Researcher: The target is cold shock protein CspA: MAHYTGTVKWFNNAKGYGFLGHDGGADVFVHYSSIQTEGYKTLKEGDEVTFDIIQGDKGPQADRVEMRHGKTPSSGRTLNSDGHSTELAG

The starting nanobody, numbered sequentially along its chain, is: QVQLVESGGGVVQPGRSLRLSCAASGFTGSWIYQGWYRQAPGKQRELVASIFSFGGIKNYADSVKGRFTISRDNSKNTMYLQMNSLKPEDTAVYYCARLDYDFSTSYPTDEYWGQGTQVTVSS

Modeller: All structures and binding effects here are computed, not measured.

Researcher: Binder Y33 rests against target K15, while binder Y101 touches target W10 and F19 and hydrogen-bonds to D27. Tell me whether Y33R/Y101F leaves binding better or worse than the start.

Modeller: Worse, by prediction, so the start remains the baseline. No reliable pose emerges, though arginine may be repelled by target K15.

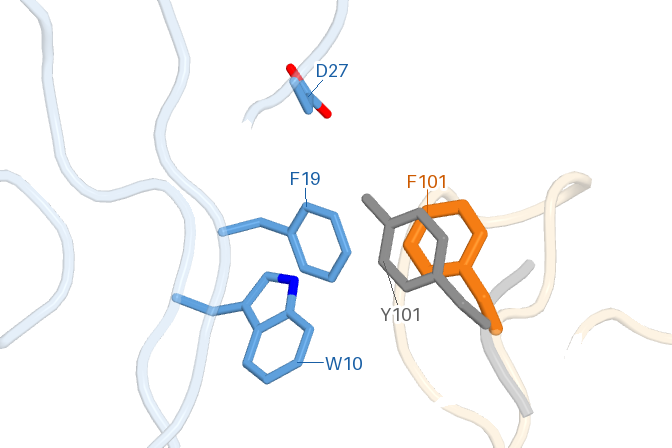
Y101F is overlaid on the baseline pose near target W10, F19 and D27, with the old side chain gray, the new orange and the target's blue. Throughout, dashed lines are the polar contacts of just the one model drawn; the text follows the consensus of the predictions, so the two can differ.

Researcher: Binder F54 lies against target F19, F29, K58 and G59, and binder L99 against target K15. Does F54S/L99V strengthen the hold?

Modeller: No, predicted binding weakens. The new contacts are uncertain, but both side chains shrink, and serine probably leaves the target's phenylalanines uncovered.

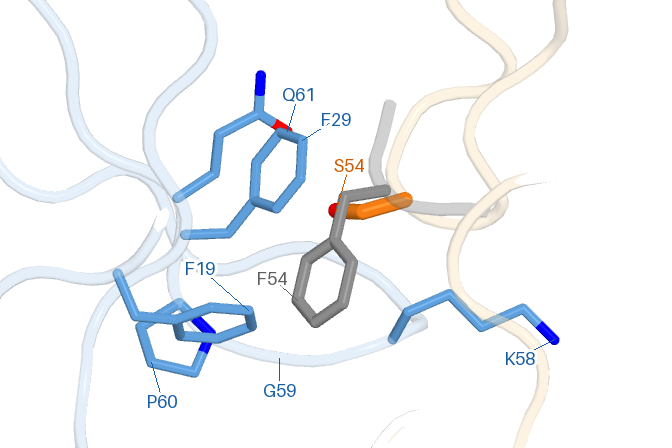
F54S is overlaid on the baseline pose near target F19, F29, K58 and G59.

Researcher: Binder I32 contacts target Y17, F19 and F29, and binder S53 grazes target K58. What is your best estimate for I32L/S53R?

Modeller: It weakens binding, by this estimate, with no dependable pose. Leucine's different branching or arginine's charge near the lysine could be responsible.

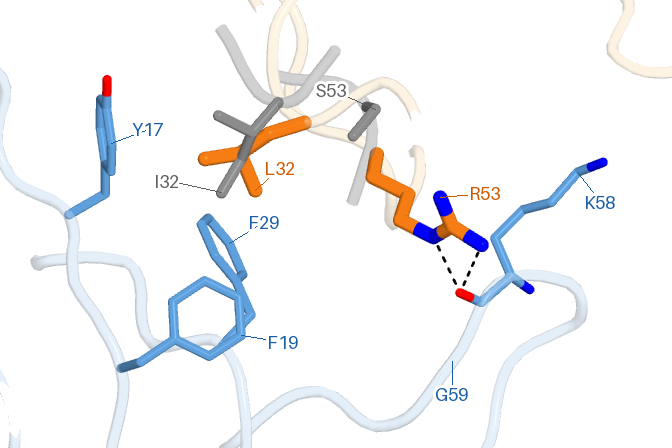
I32L/S53R is shown with target Y17, F19, F29 and K58.

Researcher: Binder F54 covers target F19 and F29, and binder G55 makes a backbone hydrogen bond to target Q61. Is the binder improved by F54M/G55L?

Modeller: It appears not; modelled binding worsens. The geometry is unresolved, but losing a flat ring or glycine's backbone freedom may spoil CDR2's fit.

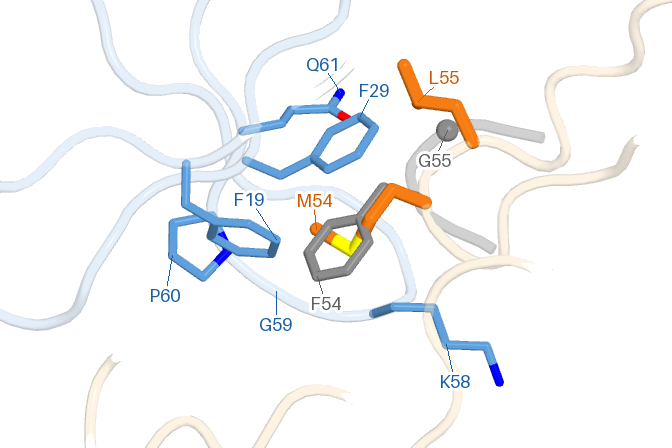
F54M/G55L is shown with target F19, F29 and Q61.

Researcher: Binder F52 meets target Y17, F29 and H31, while binder S53 skims target K58. Tighter or looser after F52Y/S53G?

Modeller: Looser, as computed, and the placement is uncertain. The added hydroxyl might fit poorly among those rings, or glycine might make the loop too mobile.

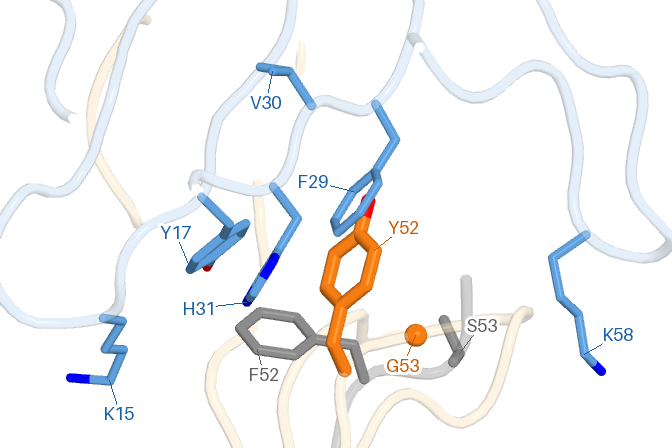
F52Y/S53G is overlaid on the baseline pose near target Y17, F29, H31 and K58.

Researcher: Binder N59 brushes target H31 and Y32, and binder Y101 engages target W10, F19 and D27. Is N59F/Y101N better or worse than the baseline?

Modeller: Predicted to be worse. There is no trustworthy pose, but asparagine probably cannot replace tyrosine's broad contact with the target's rings.

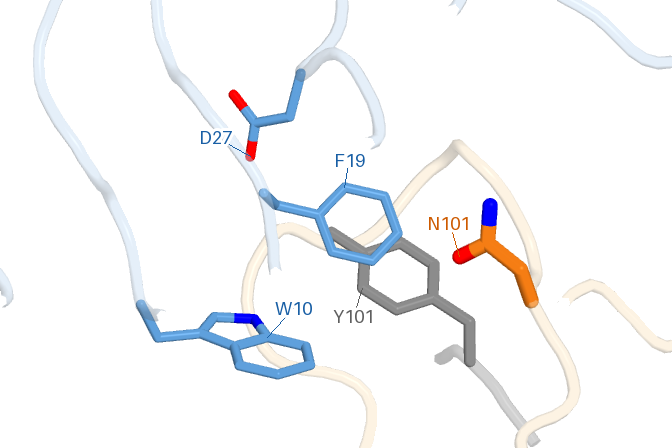
Y101N is shown with target W10, F19 and D27.

Researcher: Binder Y33 leans on target K15, and binder P108 on target W10. Does Y33V/P108E strengthen binding?

Modeller: No, it is expected to weaken, with the contacts unresolved. Valine has less reach than tyrosine, and glutamate may suit a tryptophan face less well than proline does.

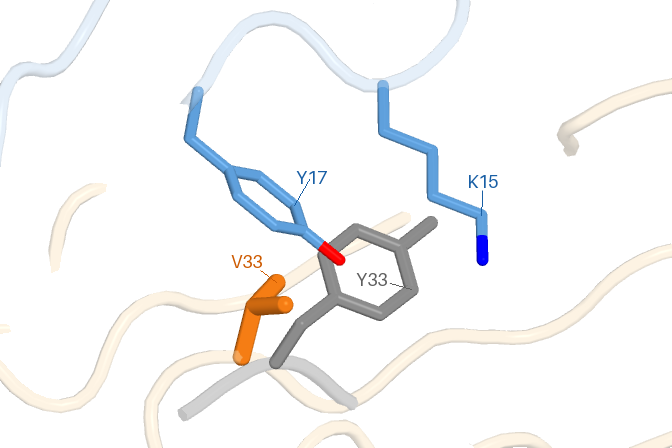
Y33V is shown with target K15 and Y17.

Researcher: Binder N59 hardly reaches target H31 and Y32, while binder S106 hydrogen-bonds to target K9, D27 and, through the backbone, W10. Could you estimate the effect of N59Q/S106D?

Modeller: Weaker binding, by this estimate. No clear pose emerges, but aspartate may be repelled by target D27.

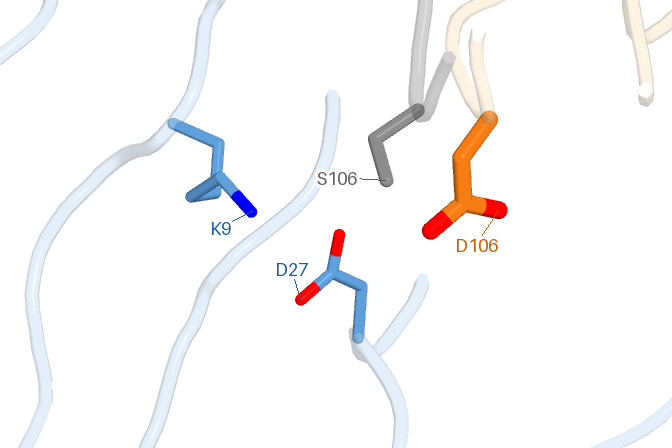
S106D is shown with target K9 and D27.

Researcher: Binder I32 sits on target Y17, F19 and F29, and binder Y107 on target W10. Does I32V/Y107R improve the binder?

Modeller: It appears so in the predictions, and this candidate becomes the baseline. V32 keeps the same partners, while R107 forms a salt bridge with target E45, a plausible source of the gain. Elsewhere, binder Y101 and F103 gain packing against target D27, and F103 against target F19, although binder S106 loses its hydrogen bond to target K9.

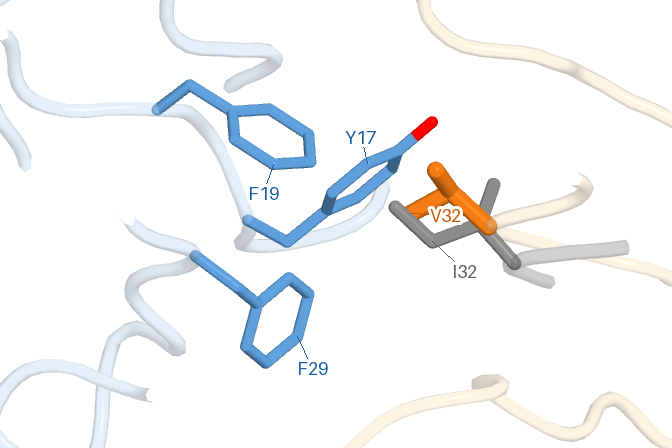
I32V is shown with target Y17, F19 and F29.

Researcher: Binder L99 touches target K15, and binder Y101 lies against target W10 and F19 while hydrogen-bonding to D27. Tighter or looser after L99D/Y101F?

Modeller: Tighter, as modelled, so both substitutions carry forward. D99 makes a salt bridge with target K15, and F101 keeps only target F19. Binder S106 settles against target F19 and D27, while binder V32 and F103 lose that phenylalanine. The charge pairing may outweigh the lost contacts, though neither substitution is tested alone.

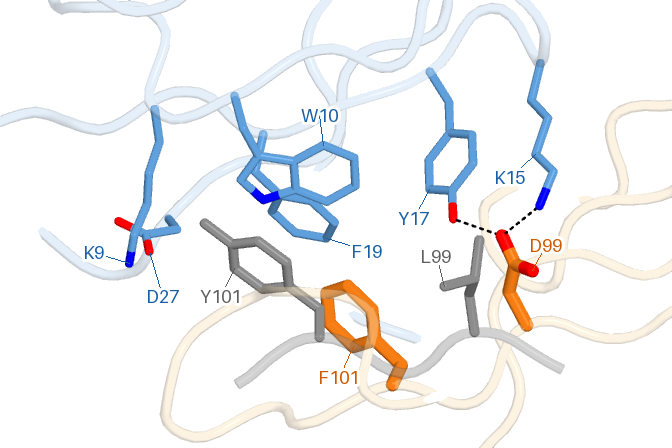
L99D/Y101F is shown with target W10, K15, F19 and D27.

Researcher: Binder V32 now contacts target Y17 and F29, and binder E111 forms a salt bridge with target K15. Tell me whether V32N/E111V binds better or worse.

Modeller: Far worse, by prediction, with no reliable pose. A polar amide against aromatic rings and the removal of a charge pair could both contribute.

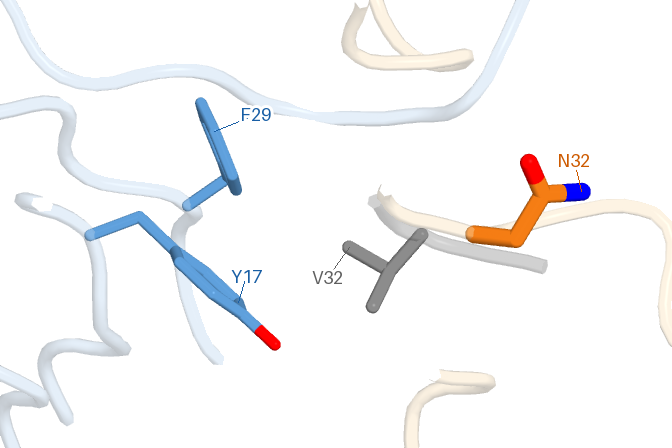
V32N is overlaid on the baseline pose near target Y17 and F29.

Researcher: Binder V32 rests on target Y17 and F29, while binder F103 only grazes target K58. Does V32I/F103E strengthen the hold?

Modeller: Yes, predicted binding strengthens, making this the baseline. I32 reaches target F19 again, alongside Y17 and F29, and E103 has no lasting contact. The extra methyl group may fill the space better, but an earlier candidate improves with the reverse substitution, so the credit is uncertain.

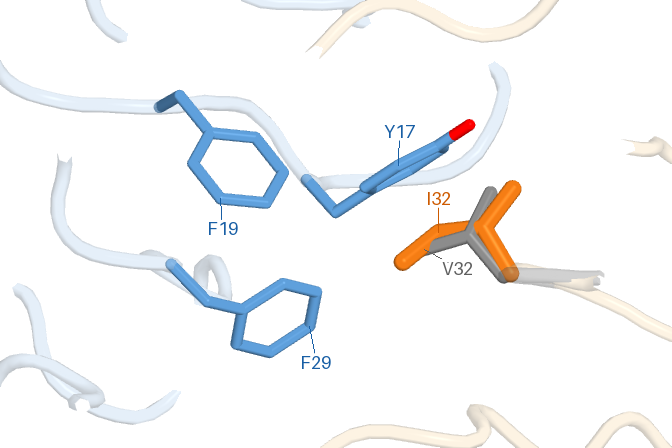
V32I is shown with target Y17, F19 and F29.

Researcher: Binder D99 pairs with target K15, and binder F101 touches target F19. Would you estimate that D99Y/F101V strengthens, weakens or preserves binding?

Modeller: Weakens it greatly, by this estimate. Y99 lies against target K15 without a salt bridge, and V101 scarcely reaches target W10 and F19. Losing charge pairing and aromatic packing together probably explains the drop.

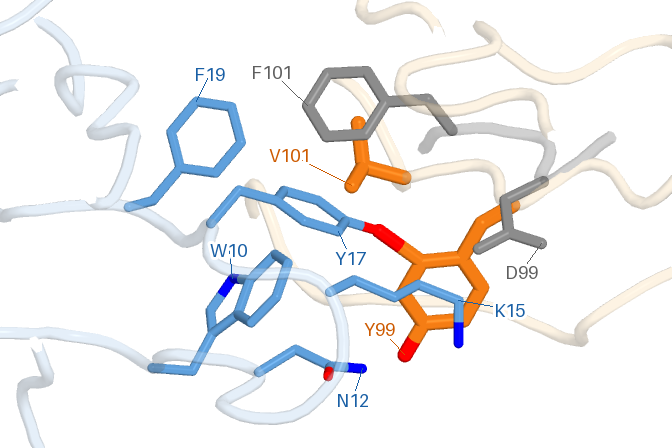
D99Y/F101V is shown with target W10, K15 and F19.

Researcher: Binder F54 covers target F19, F29, K58 and G59, and binder P108 meets target W10. Is the binder improved by F54Y/P108L?

Modeller: It appears not; predicted binding hardly changes, and the baseline stays. Y54 keeps the same partners, and L108 touches target Y17 as well as W10. Retaining a ring and a nonpolar contact seems sufficient, with no evident benefit from the added contacts.

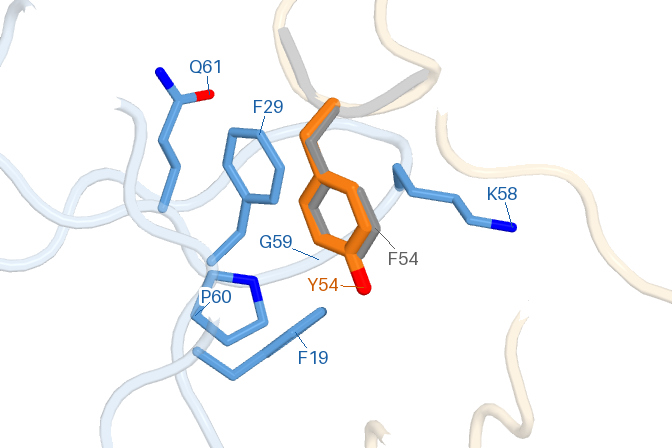
F54Y is shown with target F19, F29, K58 and G59.

Researcher: Binder F101 rests on target F19, and binder E111 now lacks a stable partner. Tighter or looser after F101Y/E111Q?

Modeller: Neither, really, as computed, so the baseline holds. Y101 contacts target F19 and K58, and Q111 brushes target K15. The hydroxyl and the glutamate's charge both seem to matter little here, though binder R107 nearing the like-charged target K9 could mask a gain.

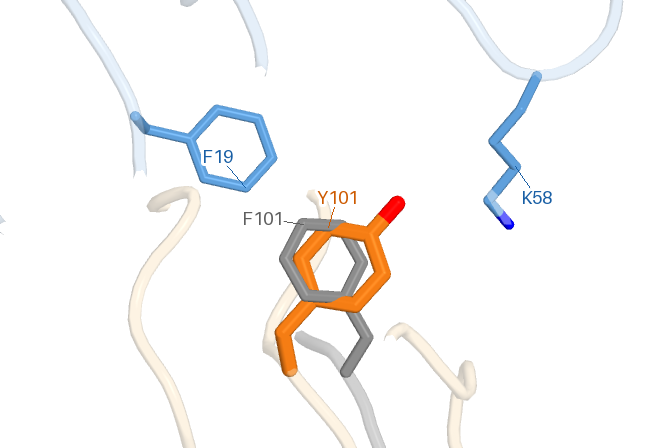
F101Y is shown with target F19 and K58.

Researcher: Binder F52 contacts target Y17, F29 and H31, and binder G55 has its backbone hydrogen bond to target Q61. Does F52I/G55L leave binding better or worse?

Modeller: Much worse, in the predictions. I52 keeps target Y17 and F29 but loses H31, while L55 touches target Q61 without the hydrogen bond. Nonpolar bulk apparently cannot replace the ring's reach, glycine's backbone geometry, or both.

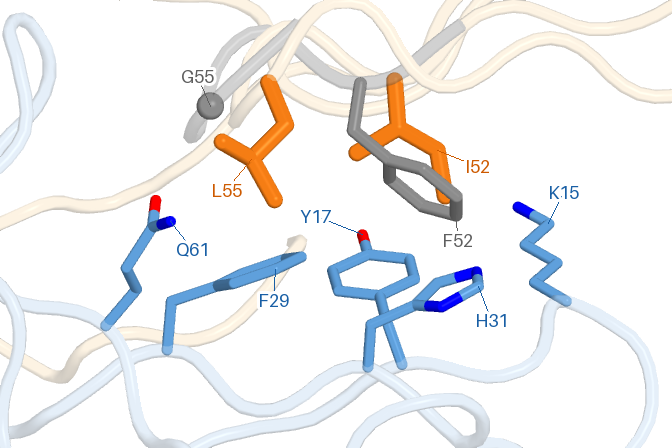
F52I/G55L is shown with target Y17, F29, H31 and Q61.

Researcher: Binder I32 nestles against target Y17, F19 and F29, and binder R107 now lies on target W10. Does I32W/R107Y strengthen binding?

Modeller: No, modelled binding weakens sharply, and no dependable pose emerges. Tyrosine at binder position 107 is accommodated in the starting design, so suspicion falls mainly on tryptophan being too bulky at 32.

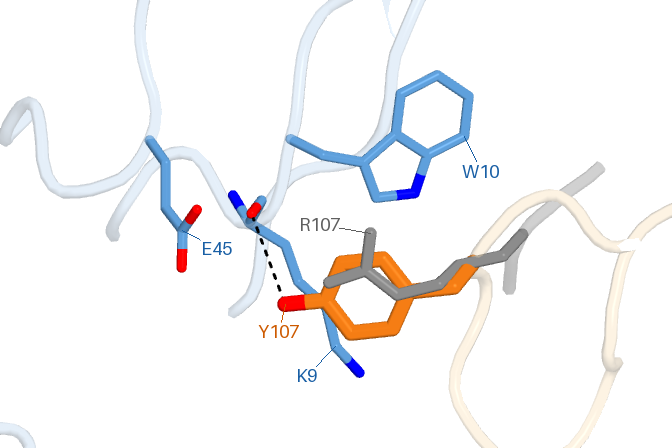
R107Y is shown with target K9, W10 and E45.

Researcher: Binder I32 and F52 share target Y17 and F29, and also touch target F19 and H31, respectively. What is your estimate for I32L/F52D?

Modeller: Much weaker binding, by this estimate. L32 keeps its partners and adds target W10, but D52 retains only target F29, and binder D99 loses its salt bridge. A short, charged side chain probably suits this aromatic patch poorly.

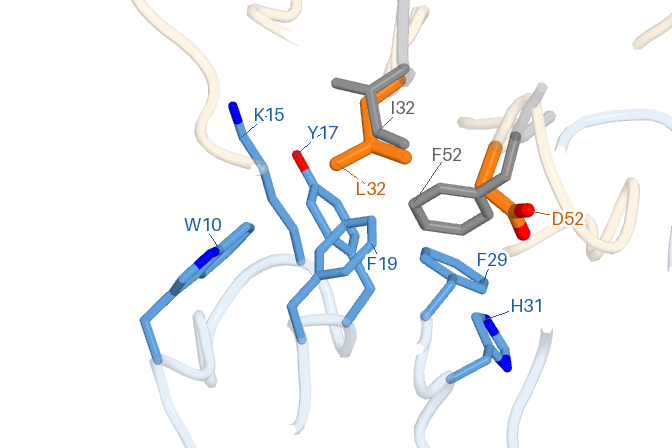
I32L/F52D is shown with target W10, Y17, F19, F29 and H31.

Researcher: With binder I32 and F52 again starting against target Y17, F19, F29 and H31 between them, is binding tighter or looser after I32Y/F52L?

Modeller: Far looser, as predicted. Binder Y32 finds no stable contact, and L52 misses target H31, though binder W31 now touches target F19. Tyrosine may be too large for its space, and leucine too small to span the patch.

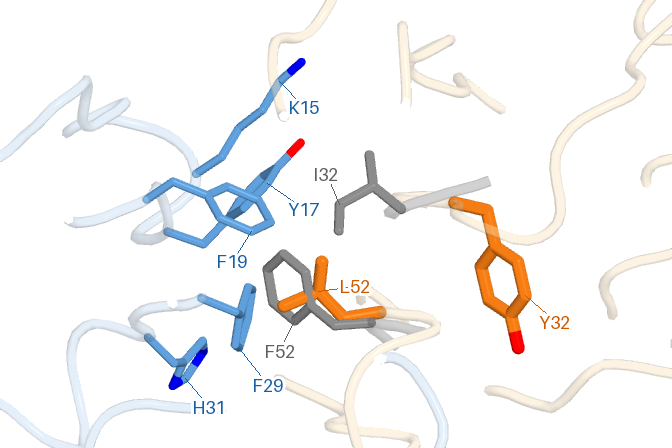
I32Y/F52L is shown with target Y17, F19, F29 and H31.

Researcher: Which candidate is best overall?

Modeller: The one carrying L99D/Y101F/F103E/Y107R, with isoleucine back at 32, is predicted to bind far better than the start: QVQLVESGGGVVQPGRSLRLSCAASGFTGSWIYQGWYRQAPGKQRELVASIFSFGGIKNYADSVKGRFTISRDNSKNTMYLQMNSLKPEDTAVYYCARDDFDESTSRPTDEYWGQGTQVTVSS

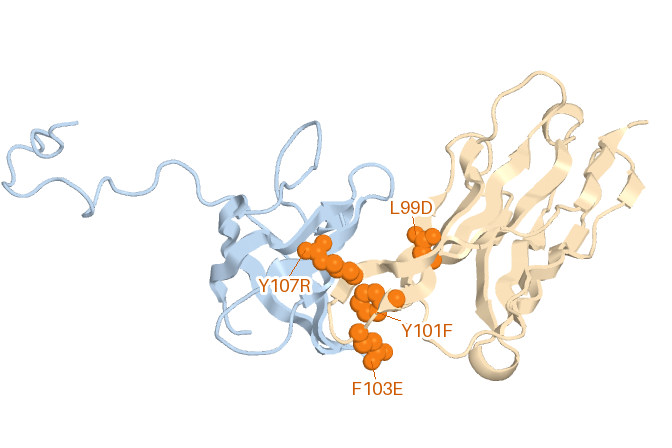
The final complex shows the target pale blue and the binder pale orange, with side chains that differ from the start as orange spheres.

Researcher: What does this target want from a binder?

Modeller: The predictions favor covering the exposed rings on the target's strands: W10, Y17, F19, F29 and H31. Because the substitutions come in pairs, preferences at single positions are inferences.

On the binder, that suggests isoleucine or valine at 32, phenylalanine at 52, and phenylalanine or tyrosine at 54 and 101. Target W10 is covered by binder R107 and a nonpolar residue at 108, either proline or leucine. Around this core, the favored design pairs binder D99 with target K15, keeps binder Y33 against that lysine, and retains hydrogen bonds from binder G55 to target Q61 and from binder S106 to target W10 and D27.

The predictions argue against large rings or a polar amide at binder position 32, removing the ring at 52, 54 or 101, leucine at 55, and an acidic side chain at 106 or 108.